# A helical minibinder against a Clostridium lasso peptide B2 protein

The target was the lasso peptide biosynthesis B2 protein from Clostridium, or possibly one domain of it. Its binding site combined helical residues around F26 and L81, strand residues including V105, S112, I140 and I141, and a loop running from K107 to F110. The 72-residue binder approached this surface mainly through its second and third helices. All structures and outcomes described here were computed, and none was measured in a laboratory.

Target sequence: MKKFRVVILSLINIFILDIELRINKFKDVIGKYCDKYEKAETKVYWNCSEDEKVKLQEELDRTIIAIENASELYPFNAKCLHRTLIGYKFLRNKYHIPVKFVIGVKKFPFDSHAWLKWTDEFGGKNVFESEENTNKYQIIIDSSTYRNGVNL

Starting binder sequence: MKKLSEEESKKMLEEAEELFKEYKKAFKNNEEPSDEKGQKLADILIEFAKNGSKKELYDFLEYLIYFIRYAR

Predicted starting complex, target first:
């Protein structure tokens, strides 16, 4: 079944991402994901009919649910970062859906959160979290601009 | 908004590193860190994002992983 396969793929990707985060610098792992998946063609989405967009929304929803299920099954406590980066990879690379990831910080109390948004051209709304849940964070990292003005 | 000078950015990075070290130590000891210091840390990160160079912000990201929410 499609859902079962996506859960297994998500678990594998969470595990690989955990290894990458342990071995490499955080900024380099983030950069790798941006370099690989920001390039994924999403211009096809611009030309989709409304019926095609409904079908893609269903695939998006199934993918997010599968990643959530994998995160719950993962024995080493997946972070919102794992869910977000794996969702970014799957939605952009496999389904050509124009999403970005962001990382924000909040002050009261201090913590950090990562989540998916539609790109600004498509309204910039959250993909799966309520705006109320994330509006207290100030975005400091945005995948769509990660390499702008930065020399490697 | 005015870009931070290289000297201002270095000062802010050093201050942020000290605050993160205190937070990391408190987290390891199961102690509650100071709200005031956490708020100062957030202010510095936001300032880097708005007015600092991205290079300093990205080098600083190594410390952020300790504070990223779990998925559940």
């Amino acid at each position: 079944m499609k859902k079962f396969r996506v859960v297994i793929l998500s678990l594998i990707n969470i595990f690989i991402l955990d290894i990458e985060l342990r071995i490499n610098k955080f900024k380099d792992v983030i950069g790798k994901y941006c370099d690989k998946y920001e390039k994924a063609e999403t211009k096809v989405y611009w030309n989709c009919s409304e019926d095609e967009k409904v079908k893609l929304q269903e695939e998006l929803d199934r993918t997010i649910i599968a990643i959530e299920n994998a995160s719950e099954l993962y024995p080493f406590n997946a972070k919102c970062l794992h869910r977000t980066l794996i969702g970014y990879k799957f939605l952009r690379n496999k389904y050509h859906i124009p999403v970005k990831f962001v990382i924000g910080v909040k002050k009261f109390p201090f913590d950090s959160h990562a989540w998916l948004k539609w790109t600004d051209e498509f309204g910039g709304k959250n993909v799966f979290e309520s705006e109320e849940n994330t509006n207290k964070y100030q975005i400091i990292i945005d995948s769509s601009t990660y390499r702008n003005g930065v020399n490697l | 908004m005015k870009k931070l000078s290289e000297e201002e950015s270095k000062k802010m990075l050093e201050e942020a590193e000290e605050l993160f070290k205190e937070y990391k130590k408190a987290f390891k000891n199961n102690e509650e860190p100071s709200d005031e210091k956490g708020q100062k840390l957030a202010d510095i990160l936001i300032e880097f994002a708005k007015n600092g160079s991205k290079k300093e912000l990205y080098d600083f990201l190594e410390y952020l992983i300790y504070f990223i929410r779990y998925a559940r």

Each variant was made from, and compared with, the working design, meaning the best one so far. Residues belong to the binder unless assigned to the target.

## The end of helix 3 and the face of helix 2

The D35E/I68M variant's predicted affinity for the target was maintained. Position 35, in helix 2, made no steady contact with either acidic side chain. In helix 3, I68 had rested against target F26 and L81; the more flexible methionine kept F26 and traded L81 for target C80, I103, S112 and H113. The starting sequence remained the working design.

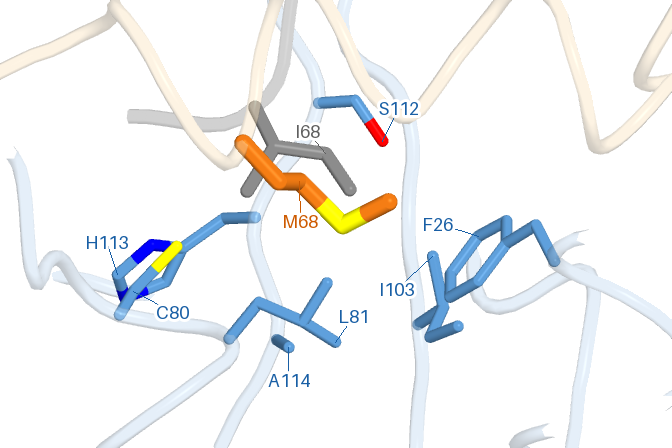
The I68M replacement beside target F26, L81, I103 and S112, with the old side chain gray, the new one orange and target residues blue. These views use one predicted model apiece and draw its polar contacts as dashes; only those that persist from model to model count as bonds in the text.

The combination A42I/I46V/F67L/R69M was predicted to be strongly destabilizing for binding. No reliable complex emerged, so only the former contacts could be examined. A42 had lain against target K107 and F110, I46 against target V105 and Q138, F67 against target F110, and R69 against target D111 and H113. Crowding at 42 or lost bulk at 46 and 67 were plausible but unseparated causes.

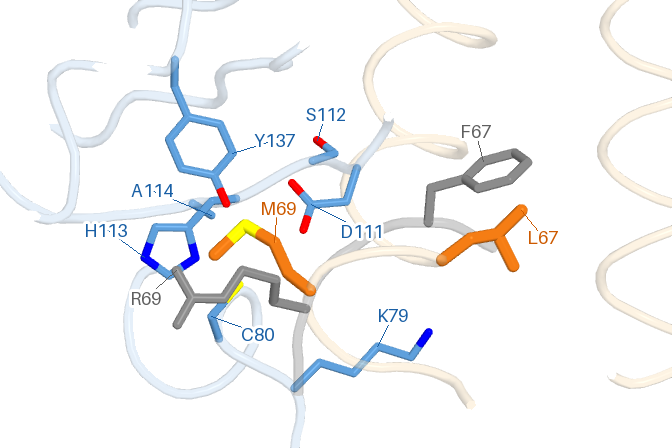
R69M and F67L near target C80, D111, S112 and H113, with the variant laid onto the earlier design's pose.

With Y23L/D35E/G38S/R69M, modelled affinity improved. L23 in helix 1 engaged target F110, which tyrosine had only grazed. In helix 2, E35 reached target F108, and S38 touched both phenylalanines where glycine had offered almost nothing. M69 gave up R69's backbone hydrogen bonds to target C80 and S112 and settled against target H82. L64 also gained target V105 and F110. Fuller coverage of the aromatic loop may have helped, although no replacement was isolated. All four entered the working design.

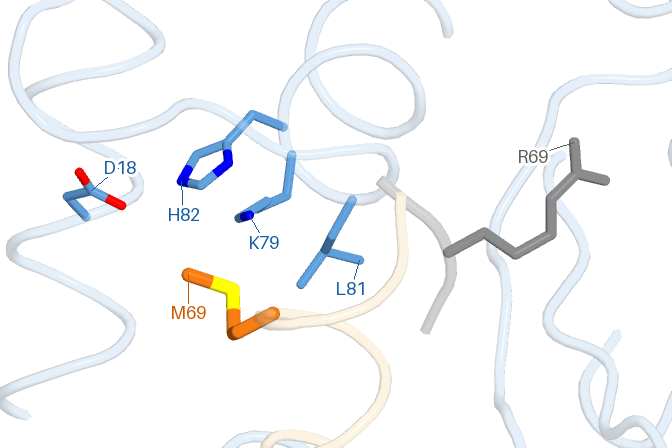
R69M near target K79, L81 and H82, with the old binder laid onto the new pose.

The E35D/S38Q/E62D/Y70D variant's predicted affinity decreased sharply. The shorter D35 lost target F108, as did Q38, which instead touched target P109 and hydrogen-bonded to the backbone of target F110. D62 kept its hydrogen bond to the backbone of target F26 but lost its other contact with that residue. Position 70 had no steady partner before or after. Withdrawal from target F108 may have contributed, along with a new approach of R72 to the similarly charged target K79.

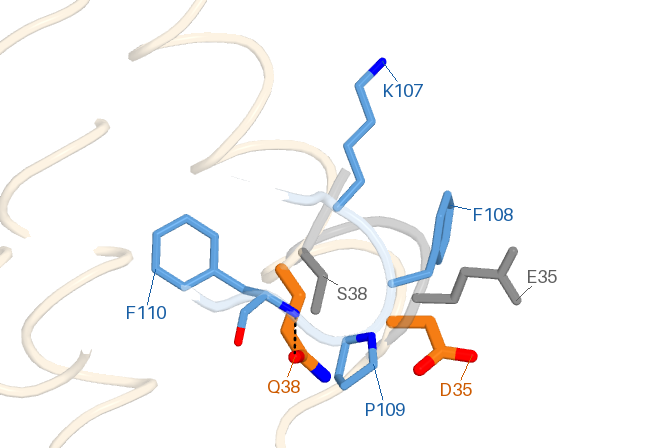
S38Q and E35D beside target K107, F108, P109 and F110.

## Helix 3 along target F26 and I141

The pair E62D/I65K was computed to be neutral for binding and was not retained. D62 again preserved the backbone hydrogen bond, suggesting that it had not driven the preceding decline. Lysine, whose stem is largely nonpolar, took over the contact of I65 with target F26 and added a hydrogen bond to the backbone of target L21.

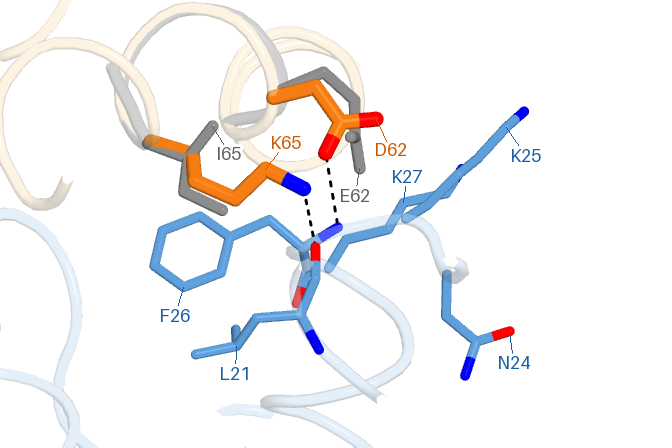
E62D and I65K beside target L21, K25 and F26.

After E35Y/S38V/E62M/M69W, expected affinity worsened greatly. The complex could not be modelled with confidence. These replacements introduced large rings at positions that had touched target F108 and H82, put a branched side chain at 38 beside the aromatic loop, and removed the carboxylate that had bonded to the backbone of target F26. Their individual effects were unresolved.

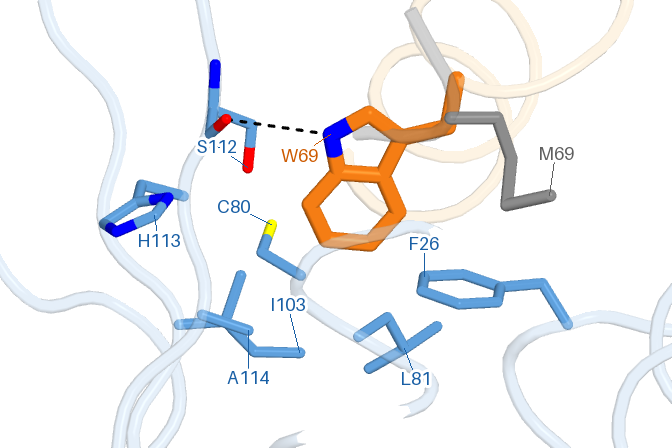
M69W with target F26, C80, L81, S112 and H113.

The D59L/E62I/I65F/I68M variant's computed affinity fell steeply. Here too, no dependable pose was found. Nonpolar side chains at 59 and 62 could supply neither the salt bridge to target K27 nor the hydrogen bond to target F26, and phenylalanine added bulk where I65 had touched that same F26. A greasier helix may have been a poor match for this partly polar edge.

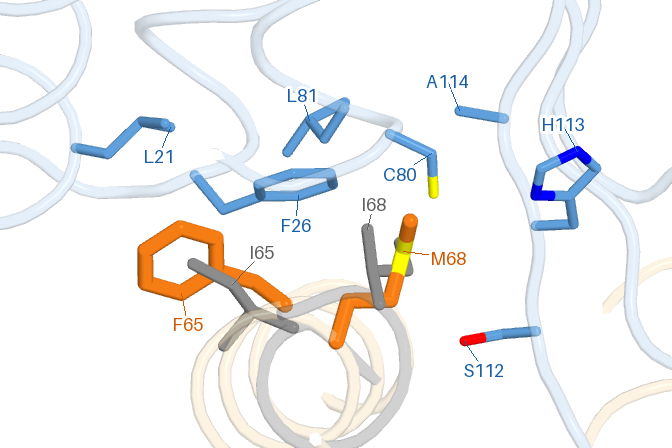
I68M and I65F with target L21, F26, L81 and S112.

The replacements K54T/L61Q were predicted to destabilize binding. Near the start of helix 3, K54 had hydrogen-bonded to the backbone of target T145 and touched target V150; the short threonine did neither. L61 had lain among target F26, K27 and I141, whereas the polar glutamine touched only target I140. L57 and Y58 also lost target I141, suggesting a loosened hydrophobic patch.

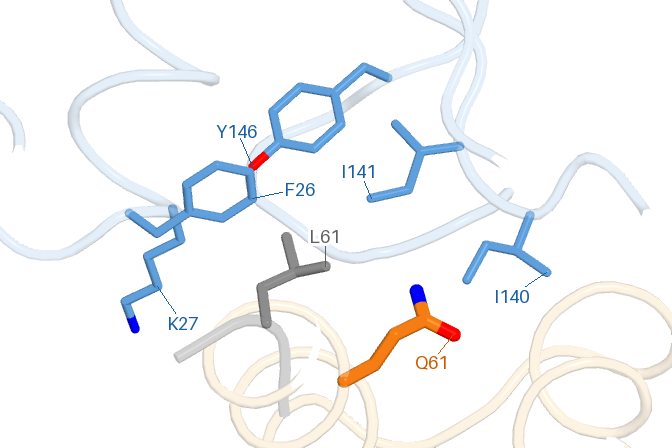
L61Q among target F26, K27, I140 and I141.

## Helix 2 and the C-terminus beside target lysines

For Q39E/R72Q, predicted affinity improved. E39 in helix 2 stayed against target K107, though without the former backbone hydrogen bond. The terminal residue grazed target H113 as arginine and target C80 and S112 as glutamine, while M69 gained target L81. These small changes explained little. Both replacements made the binder more negative, which may have suited a site bearing target K107 and K79. Both were carried into the working design.

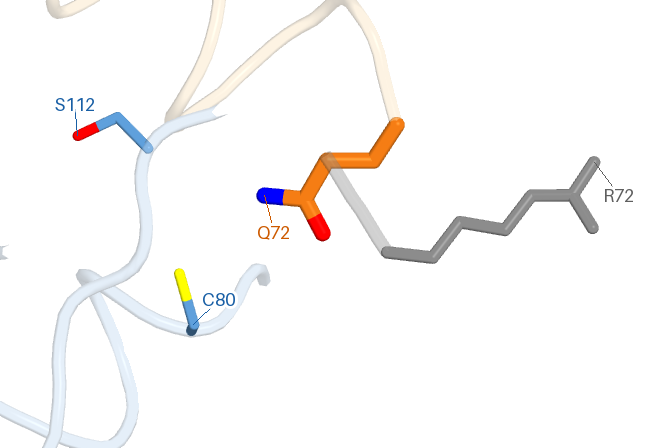
R72Q near target C80 and S112, with the old binder laid onto the new pose.

## The hydrophobic center and its edges

The L45V/Y58I/E62Y/I68L variant's modelled affinity dropped substantially. The binder shifted on the target, and the smaller V45 only brushed target F110, which leucine had contacted. I58 lost the tyrosine's contacts with target I141 and Y146, including the hydrogen bond to the latter's backbone. Y62 spread toward target I30 and I141 but lost its own backbone hydrogen bond, and L68 left target F26, L81 and I103. The new contacts evidently did not compensate.

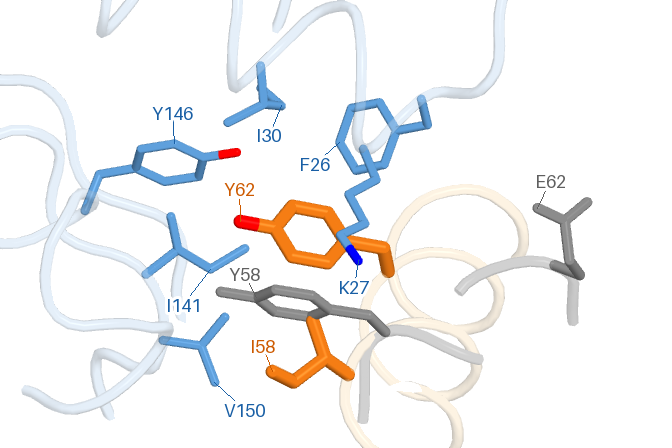
E62Y and Y58I among target F26, K27, I141 and Y146, with the old binder laid onto the new pose.

The pair I46V/I68M was computed to be markedly destabilizing for binding. V46, one methylene group shorter, still reached target Q138 but lost target V105. M68 retained the partners of I68 and added target C80, while K54 lost its bond to target T145. Since I68M had been tolerated in the starting design, the reduced bulk at 46 was the likelier cause.

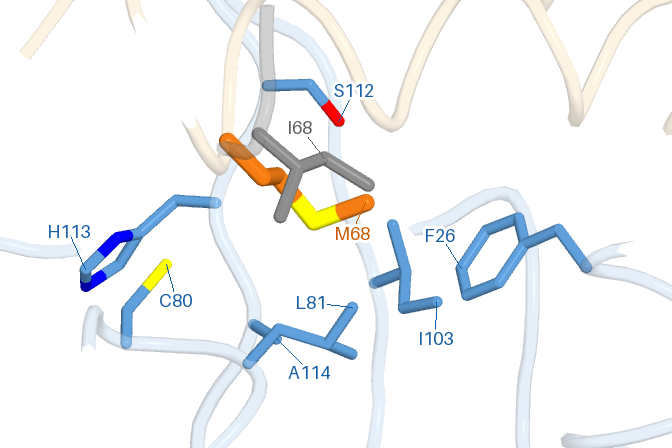
I68M beside target F26, C80, L81, I103 and S112.

With E39R/L61I, expected affinity worsened. R39 added contact with target F108 but placed a positive charge beside target K107. I61 kept the leucine's partners, yet nearby L64 lost target V105 and S112. Either charge repulsion or the branching of isoleucine close to the helix backbone could have been responsible.

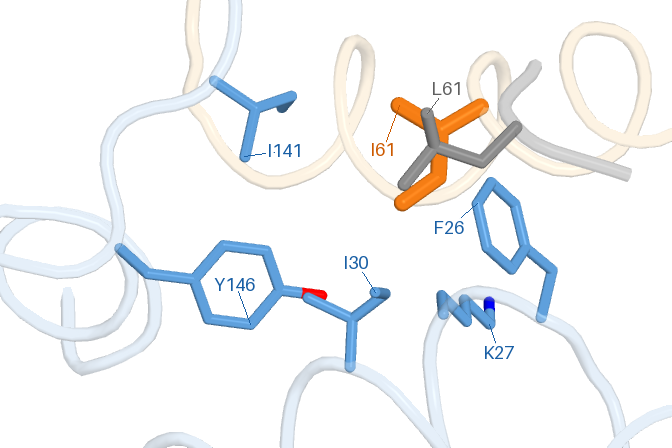
L61I among target F26, K27 and I141.

The N51A/E62D variant's predicted affinity was essentially unchanged, and the working design was kept. Position 51 in helix 2 had no steady target partner with either side chain. D62 still touched target K25 and bonded to the backbone of target F26, consistent with that bond mattering more than side-chain length.

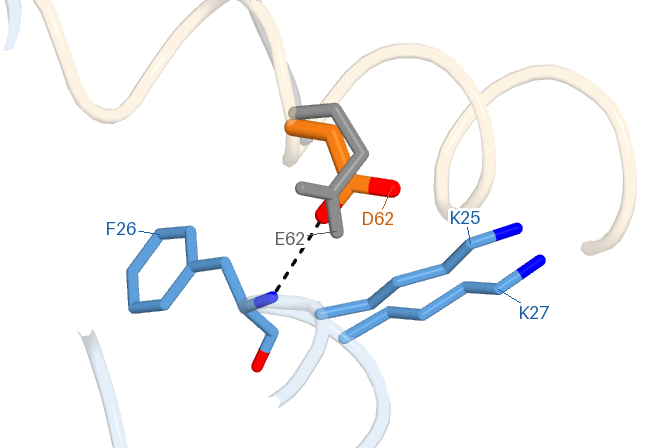
E62D beside target K25, F26 and K27.

The set A49L/L57V/Y58Q/D59H was predicted to destabilize binding severely. It yielded no trustworthy pose. A49 and L57 had both touched target I140, and one was enlarged while the other was shortened. The ring of Y58 and the charge that paired D59 with target K27 were removed as well, so several neighboring interactions were probably disturbed at once.

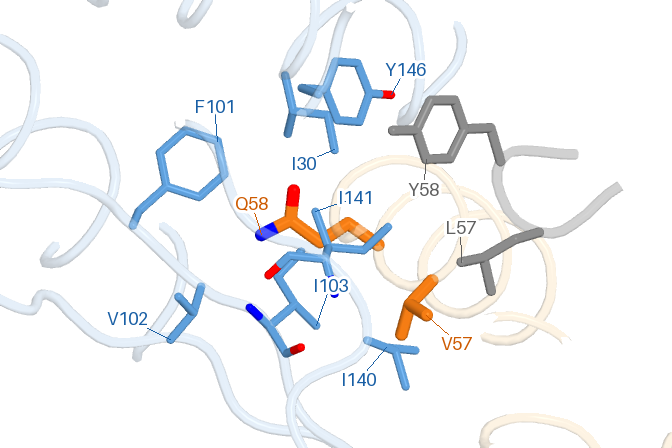
Y58Q and L57V near target I30, I140, I141 and Y146, with the variant laid onto the earlier design's pose.

Following I65K/I68M, computed affinity held steady. K65 again touched target F26 and bonded to the backbone of target L21. M68 exchanged target L81 for H113 while keeping target F26, I103 and S112, and Y70 gained a hydrogen bond to target R22. This end of the helix appeared able to rearrange at little cost, but neither replacement was retained.

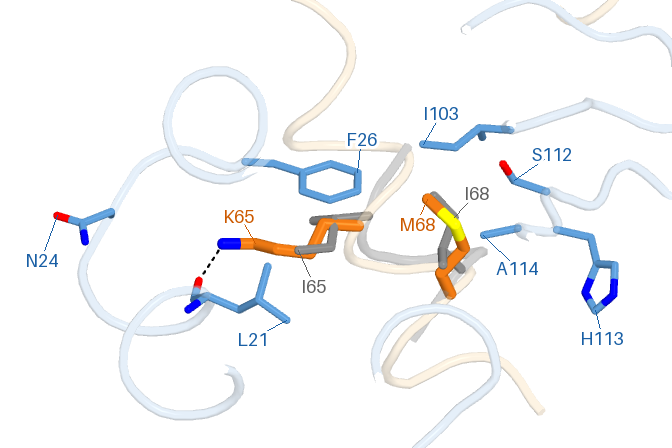
I68M and I65K near target L21, F26, I103 and H113.

The L64I/I68M variant's predicted affinity decreased greatly. L64 had spanned target V105, F110 and S112; isoleucine lost that packing and showed only a backbone hydrogen bond to target S112. M68 gave up target I103 and gained target C80 and H113. Because methionine at 68 had just been tolerated, the altered branching at 64 was the more probable cause.

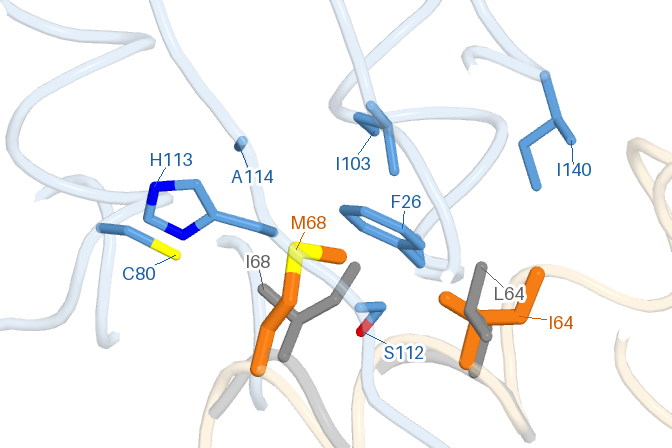
I68M and L64I near target F26, I103, S112 and I140.

The combination S38M/Y58D/D59E/I68L was modelled as highly destabilizing for binding. The binder could not be placed reliably. A long side chain replaced the serine beside target F108 and F110, and a carboxylate replaced the tyrosine ring against target I141 and V150. These seemed more disruptive than lengthening the partner of target K27 or reshaping the side chain beside target L81, although none was tested alone.

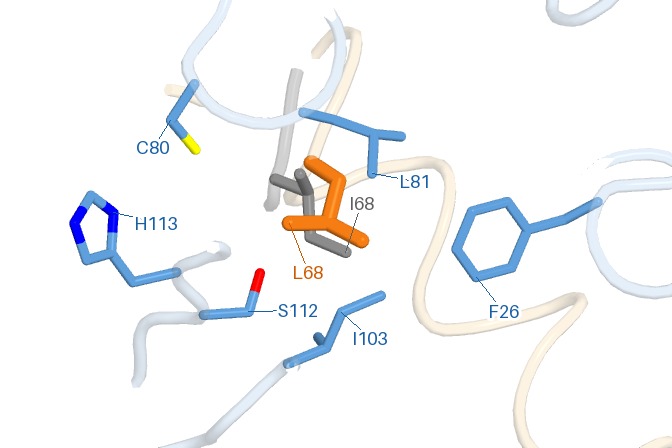
I68L with target F26, L81, I103 and S112.

With Y58M/L61Y, predicted affinity worsened considerably. M58 kept target K27 but turned toward target N151 and L152, leaving target I141, Y146 and V150 and forfeiting the hydrogen bond. Y61 retained the leucine's partners, while L57 lost target I140 and I141. An aromatic ring at 61 apparently could not substitute for the one at 58.

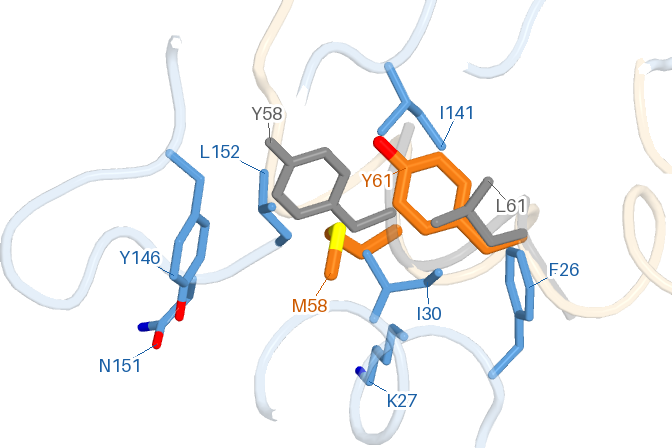
Y58M and L61Y among target F26, K27, I141, Y146 and L152.

## The interface as a whole

The best design carried Y23L/D35E/G38S/Q39E/R69M/R72Q. Its predicted binding was far better than that of the starting design, and its interface was modelled with confidence.

Final binder sequence: MKKLSEEESKKMLEEAEELFKELKKAFKNNEEPSEEKSEKLADILIEFAKNGSKKELYDFLEYLIYFIMYAQ

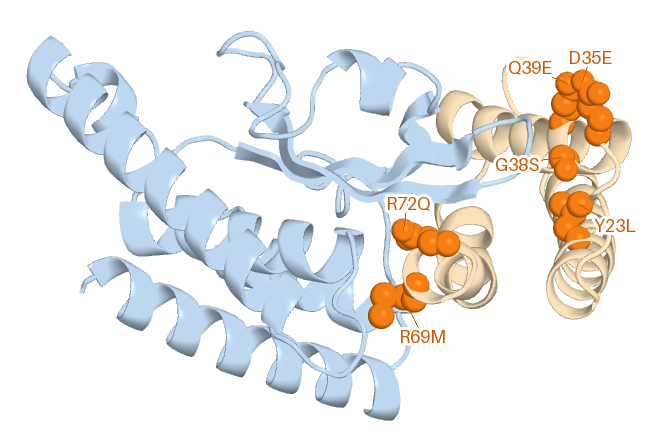
The final complex, with the target pale blue, the binder pale orange and side chains that differ from the start shown as orange spheres.

The predictions favored a closely fitted hydrophobic center: I46 and L64 against target V105, L57 and L61 against target I141, and tyrosine at 58, supplying both a ring and a hydrogen bond to the backbone of target Y146. Around target F108 and F110, they favored L23, E35 and a small serine at 38, alongside the original L41, A42, L45 and F67. At the edges they favored acidic residues at 39 and 43 near target K107, D59 opposite target K27, either acid at 62, and lysine at 54 reaching the backbone of target T145. The C-terminal region fared best with M69 and Q72 in place of arginines, while lysine at 65 and methionine at 68 were tolerated together.

The changes to avoid, according to the predictions, were shortening or rebranching the central side chains, removing the tyrosine at 58, enlarging position 38, making the acidic edge nonpolar, and placing positive charge beside target K107. Because every variant combined replacements, these preferences remained inferences about individual positions.